The starting design is a nanobody that sits against a rhodanese domain-containing protein from a Hyphomicrobiales bacterium, using all three CDR loops and part of its framework. All structures and outcomes described here are computed predictions, and none has been measured.

Target sequence: MTFKIVALEDIGSDTLLDVREIGEFEAGCFDNAQHVALSKLSLTVDVMQEFDKTHTYILYCVKGMRARNAAQIMRDGGFENVCLLDRGYA

Starting nanobody: QVQLQESGGGLVQAGGSLRLSCAASGSTISDYDVGWYRQAPGKQREFVAISDSGLNLEAGSVKGRFTISRDNAKNTVYLQMNSLEPEDTAVYYCNVLVEFRQYWGQGTQVTVSA

The two are predicted to dock like this:
């Protein structure tokens, strides 16, 4: 379970994914983040079936464990470029 | 720097229960994400339950049957496993994430017989 870590300052046009629960996301998130809760993703990667698997996604949560697990699910589901953000949002 | 020791595994019949423990030393784990993972022979390690920032989350395959908890005074993480099925047979590992560094225990075997 090894993933590239990307600094927030370096994300450019890549997609930030917030994998926290919806209530956390609605209370606040990084600008331009998209949301896919780990709780949903752990049931089926098909919740992301409309996402382009060749794009680069940079995942975050609060302290990293949810993001790491979500990243592994996406990688196993055929996502080609899955990274972790160097920080979380609380 | 963190040392983790799992215990509580064993042989149990389907429908039974076990509680796994993960004692941590070398550092206090109360402020860090902790999790339980399992690995069946020939399979990749998969998460089972995590305790993250006051939120407990179980993998869909064990939701409603397994519960993660902590006792911060004992620097220990637990996994309560109810309604066990043969498919739950695996080595169970605890994990602590300190910044971006993962620390793993040695694992404890759980075997569920039909």
């Amino acid at each position: 379970m090894t993933f590239k870590i990307v600094a927030l300052e370096d994300i450019g046009s890549d997609t930030l994914l917030d994998v926290r629960e919806i209530g956390e996301f609605e209370a606040g998130c990084f600008d331009n983040a998209q949301h896919v809760a780990l709780s949903k993703l752990s049931l089926t990667v098909d919740v992301m079936q409309e996402f382009d698997k060749t794009h680069t996604y940079i995942l975050y949560c609060v302290k990293g464990m949810r993001a790491r697990n979500a990243a592994q699910i996406m990688r196993d589901g055929g996502f080609e470029n899955v990274c972790l953000l160097d920080r979380g949002y609380a | 720097q963190v040392q983790l020791q799992e215990s509580g595994g064993g042989l149990v019949q389907a429908g039974g229960s076990l509680r796994l423990s993960c004692a941590a030393s070398g550092s206090t784990i109360s402020d860090y994400d902790v999790g339980w993972y399992r690995q069946a022979p020939g399979k990749q390690r998969e998460f089972v339950a995590i305790s993250d920032s006051g939120l407990n989350l179980e993998a869909g395959s064990v939701k409603g049957r397994f519960t993660i908890s902590r006792d911060n005074a004992k620097n220990t993480v637990y996994l309560q496993m109810n309604s066990l099925e043969p498919e739950d047979t695996a080595v169970y590992y605890c994990n602590v994430l300190v910044e971006f560094r993962q620390y793993w225990g040695q694992g404890t075997q759980v075997t569920v017989s039909a």

Residues are numbered sequentially along each chain, without an antibody scheme. In CDR1, Asp31 and Asp33 hydrogen-bond to the target's Lys63 and Met65. In CDR2, Ile50, Asp52 and Leu55 gather around target Arg66, while Leu57 meets target Leu38 and Ser39. CDR3 lays Leu97 over target Gly64, Met65 and Arg68, and Phe100 against Ile5 and Asp86. Framework Tyr37 and Phe47 both reach target Asn69. Every change below is in the nanobody.

The first design, L57T+L97F+F100Y, ranks far worse than the start, which remains the running best. No reliable pose emerges. Threonine offers target Leu38 less nonpolar surface, and phenylalanine may fit poorly beside target Met65, but the effects cannot be separated.

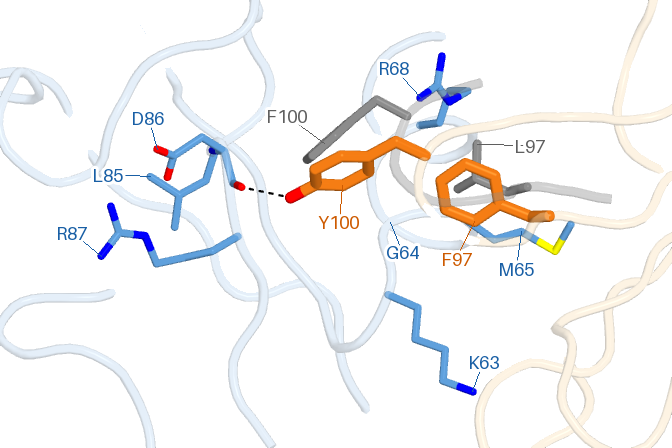
L97F+F100Y near target Met65, Arg68 and Asp86, with old side chains gray, new ones orange and target residues blue. Here and below, any dashes link polar atoms that lie close in one sampled model; the text goes by what most predictions agree on, which may be fewer bonds.

With L55V+L57I+F100R, predicted affinity is higher, and this becomes the running best. Val55 keeps the contact with target Arg66, and Ile57 adds one with target Glu21. Arg100 still lies against target Ile5 and gains backbone hydrogen bonds with Arg68 and Asp86. A long hydrogen-bond donor plausibly suits this partly polar edge, though the gain belongs to the three changes together.

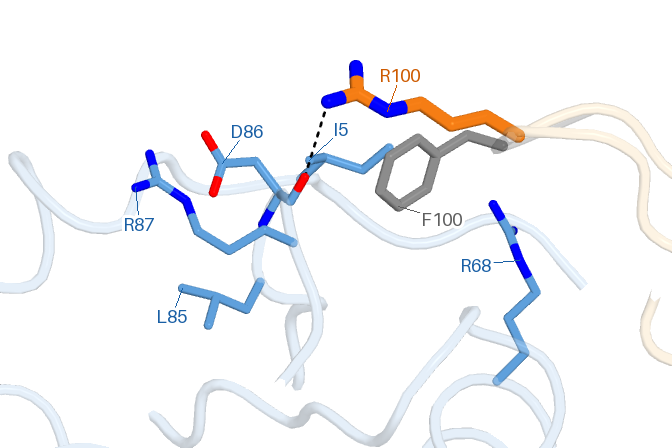
F100R beside target Ile5, Arg68 and Asp86.

V34L+R100F+R101E scores below the running best. Restoring phenylalanine preserves packing against target Ile5 but gives up the hydrogen bond to the Asp86 backbone. That loss is a likely contributor, since binder residue 34 only grazes the target and residue 101 makes no lasting contact in either form.

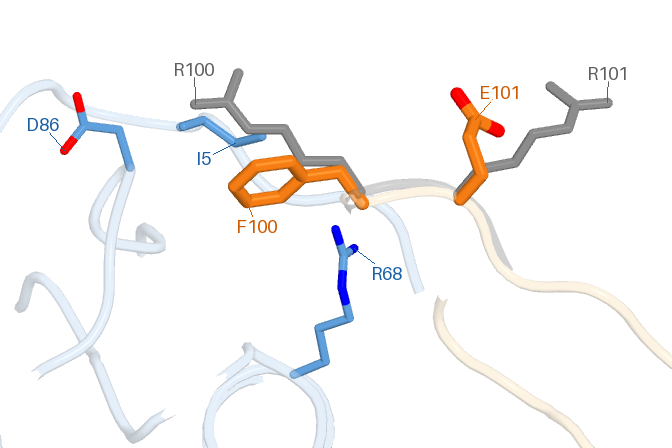
R100F+R101E with target Ile5, Arg68 and Asp86.

For D33T+V55D+N95V, computed binding goes down sharply, and the nanobody cannot be placed with confidence. Threonine may fail to reproduce Asp33's hydrogen bond to the target's Met65 backbone. Asp55, although near target Arg66, could also be repelled by the target's Glu21 and Glu24.

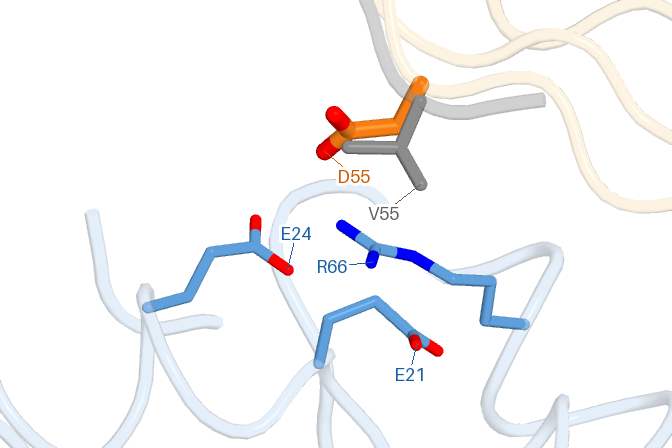
V55D laid onto the earlier design's pose, near target Glu21, Glu24 and Arg66.

V55I+A59V+L97P is predicted to be severely damaging, and its pose is uncertain. Leu97 had covered target Gly64, Met65 and Arg68. Proline has less reach and restricts the backbone, so it may distort CDR3, although the other two changes could contribute.

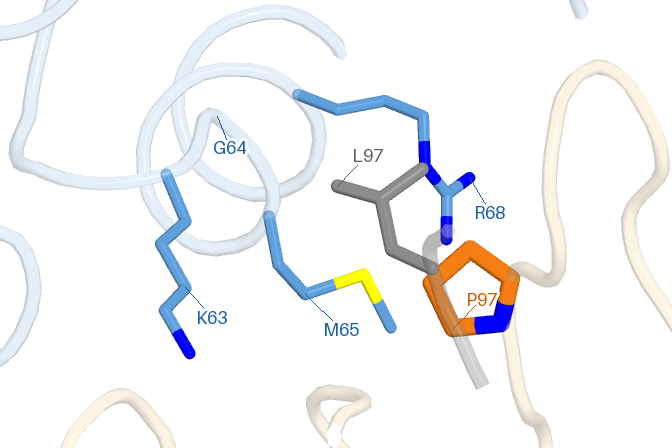
L97P beside target Gly64, Met65 and Arg68.

The design I57L+L97F+R100Y ranks far worse. Leu57 trades target Glu21 and Ser39 for Arg66, and Tyr100 bonds to the target's Leu85 backbone in place of Arg68 and Asp86. Phe97 keeps leucine's partners, yet binder Asp33 loses its hydrogen bond to target Met65. The bulkier rings may shift how the loops sit.

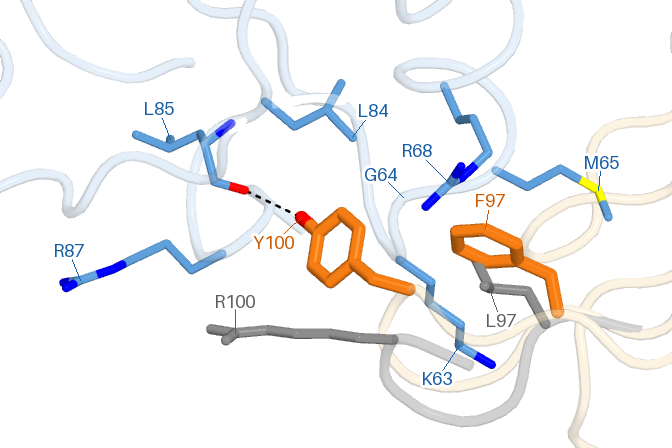
L97F+R100Y among target Gly64, Met65, Arg68, Leu84 and Leu85.

With D31A+D33T+Q102W, predicted affinity is much lower, and no dependable pose is found. Both CDR1 aspartates had formed hydrogen bonds along the target's Lys63 to Met65 stretch, whereas binder Gln102 was peripheral. Removing two acidic side chains from this basic neighbourhood is a plausible cause.

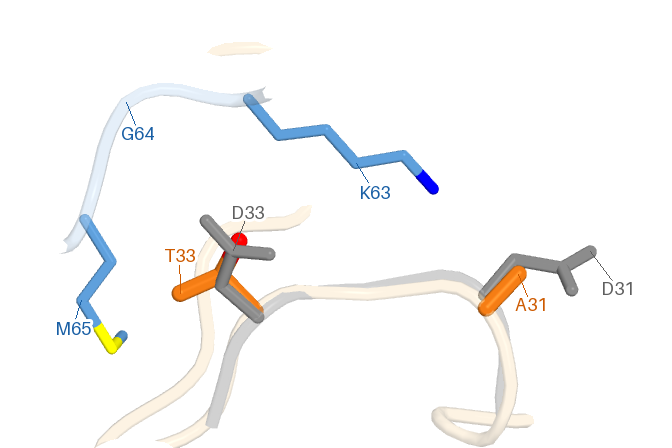
D31A+D33T laid onto the earlier design's pose, beside target Lys63, Gly64 and Met65.

D31N+G35D+R100L scores far below the running best, again without a settled pose. Leucine cannot donate arginine's side-chain hydrogen bonds, and Asp35 adds bulk and charge where glycine just brushed target Met65. Either could be costly.

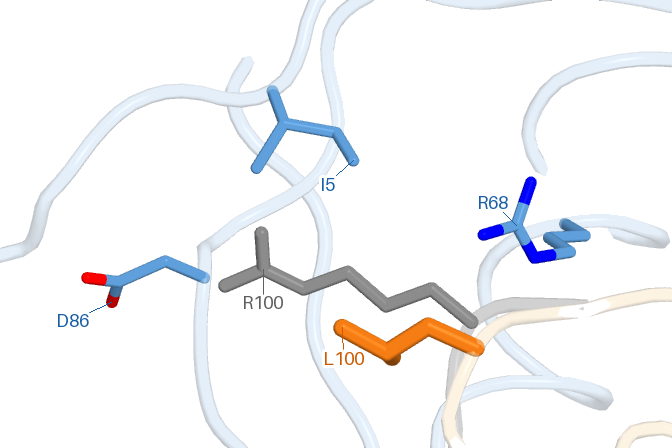
R100L near target Ile5, Arg68 and Asp86.

The single change E99F is predicted to be tolerated, ranking about the same, and is not carried forward. Glutamate and phenylalanine both merely skim target Lys63, which suggests that this side chain contributes little to the interface.

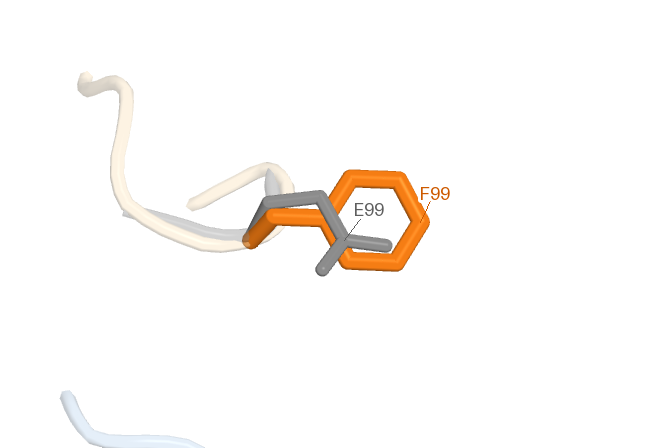
E99F, with no target residue close enough to be drawn.

Under V34Y+R100Q+Q102E, computed binding goes down. Glu102 gains a salt bridge with target Arg68, and binder Asp52 gains contacts with target Met65. Gln100 also bonds to Arg68 but lets go of target Ile5 and Asp86. The new contacts apparently fail to offset arginine's lost reach, a cost of the larger Tyr34, or both.

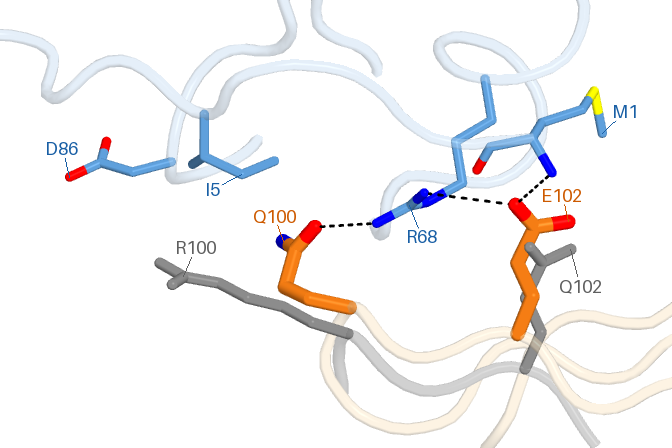
R100Q+Q102E with target Met1, Ile5, Arg68 and Asp86.

I50R on its own is predicted to be highly damaging and leaves no credible pose. Ile50 had rested against target Met65 and Arg66. Arginine probably crowds this central spot while bringing a positive charge next to another.

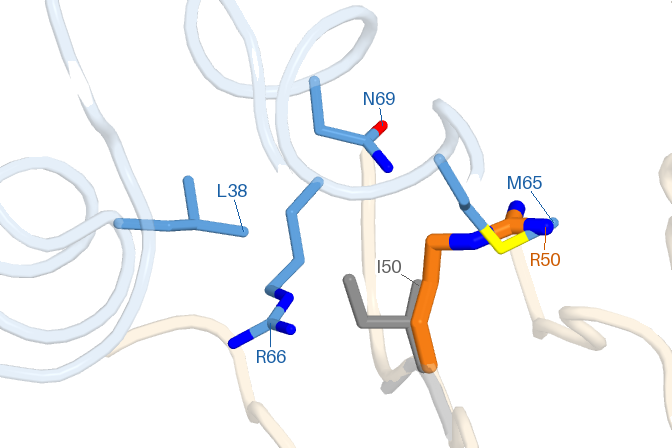
I50R laid onto the earlier design's pose, among target Leu38, Met65, Arg66 and Asn69.

N56D+E58S+A59P ranks better and becomes the running best. Before and after, residue 56 has no stable contact, and residues 58 and 59 only brush target Ser42. Elsewhere, binder Asp52 gains a hydrogen bond to the target's Met65 backbone, Ile57 exchanges target Glu21 for Arg66, and Arg100 leaves target Ile5. The benefit seems indirect, perhaps arising from the shape or stiffness of CDR2.

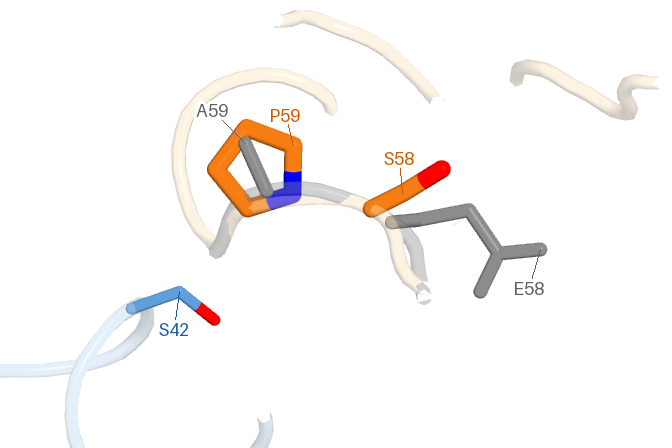
E58S+A59P beside target Ser42.

For D31S+I57L+L97G, predicted affinity is far lower. Ser31 keeps the backbone hydrogen bond with target Lys63, and Leu57 stays against target Leu38 and Arg66, but Gly97 gives up nearly all of leucine's packing. Despite some new contacts, binder Asp33 and Asp52 lose their bonds to target Met65, as does Arg100 to target Arg68. Leu97 may therefore help seat its neighbours.

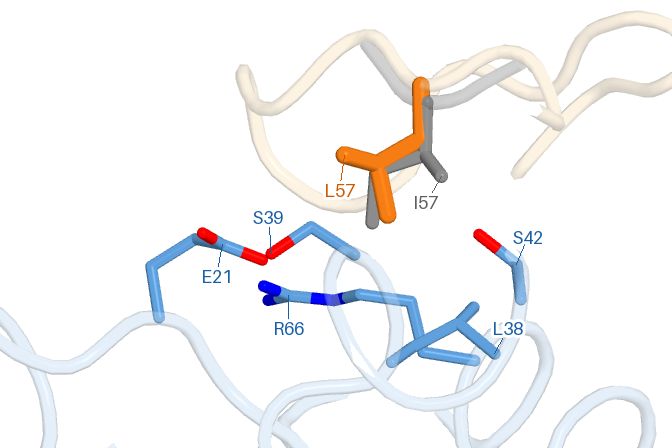
I57L near target Glu21, Leu38, Ser39 and Arg66.

V34A+S53G+P59A scores far below the running best. Gly53 loses most of serine's contact with target Val62, and binder Ile57 comes away from target Arg66. These modest losses hardly explain so large a drop, though adding glycine and removing proline could loosen CDR2.

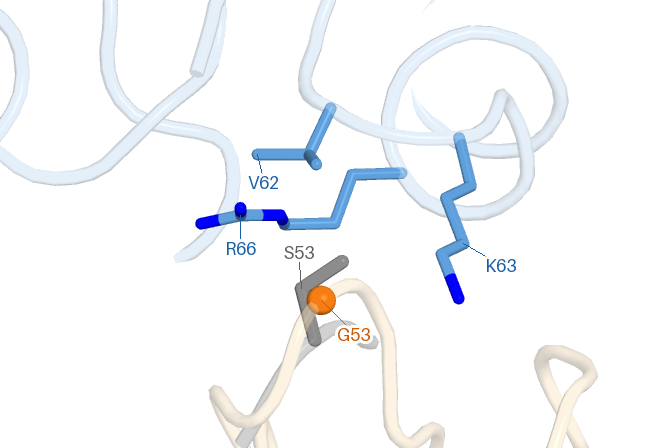
S53G beside target Val62, Lys63 and Arg66.

With D33P+D52T+L97I, computed binding goes down steeply, and the complex has no trustworthy arrangement. Threonine cannot retain Asp52's salt bridge with target Arg66, proline removes Asp33's hydrogen-bonding groups, and isoleucine reshapes the surface facing target Met65. Any of these could be responsible.

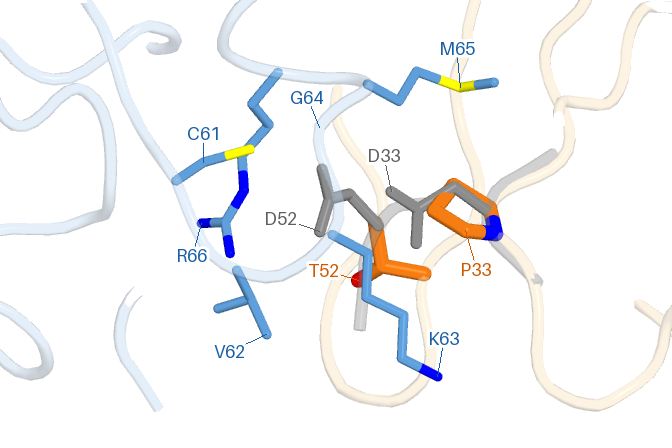
D33P+D52T laid onto the earlier design's pose, along target Cys61 to Arg66.

G54A is predicted to be advantageous and is kept. Glycine had no persistent contact, while alanine lightly touches target Glu24 and Arg66. Binder Asp52 loses its hydrogen bonds to the target backbone but keeps its salt bridge, and Ser53 no longer rests on target Val62. The contacts do not readily explain the gain; alanine may steady the loop.

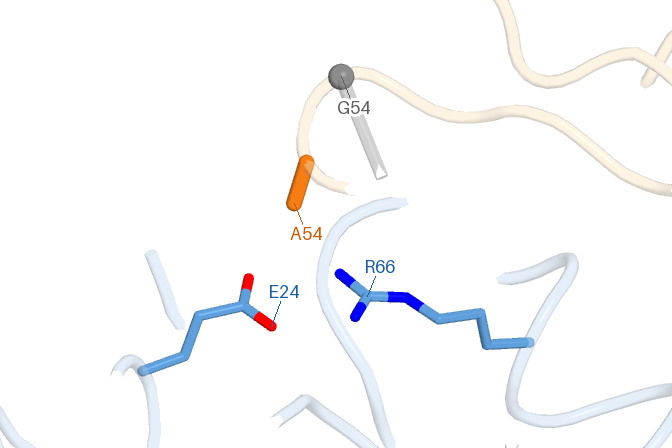
G54A beside target Glu24 and Arg66.

The best design overall carries G54A+L55V+N56D+L57I+E58S+A59P+F100R. It ranks far better than the start, and its interface is predicted with confidence.

Final nanobody: QVQLQESGGGLVQAGGSLRLSCAASGSTISDYDVGWYRQAPGKQREFVAISDSAVDISPGSVKGRFTISRDNAKNTVYLQMNSLEPEDTAVYYCNVLVERRQYWGQGTQVTVSA

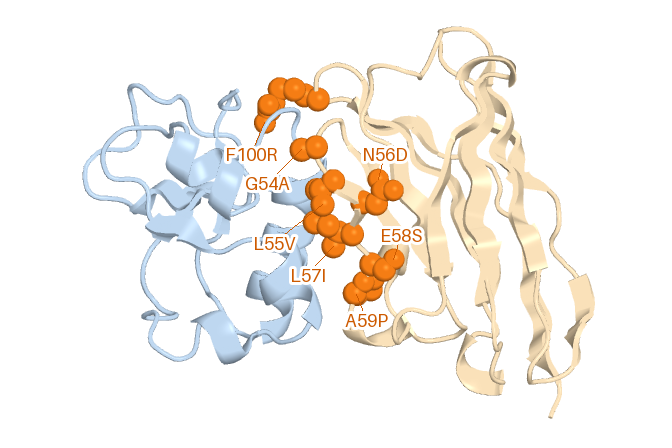
The final complex, with the target pale blue, the binder pale orange and side chains that differ from the start as orange spheres.

The predictions favor a binder that surrounds the target's Lys63 to Asn69 segment with acidic and aliphatic side chains: Asp33 at the Met65 backbone, Asp52 paired with Arg66, and Ile50 and Leu97 against Met65. Of these four binder positions, only 50 is changed in isolation, but every design altering any of them ranks far worse. The binder's aromatic Tyr37 and Phe47, never varied, flank target Asn69.

Around that core, the favored combination has Val55 and Ile57 against target Arg66 and Leu38, and Arg100 reaching target Asp86 despite the like charge of nearby Arg68. Alanine is preferred to glycine at binder position 54, and Asp56, Ser58 and Pro59 help as a group, while position 99 tolerates an aromatic ring. The predictions argue against arginine at 50 and, less separably, against losing the acids at 33 and 52, reshaping Leu97, replacing Arg100 or making CDR2 more flexible.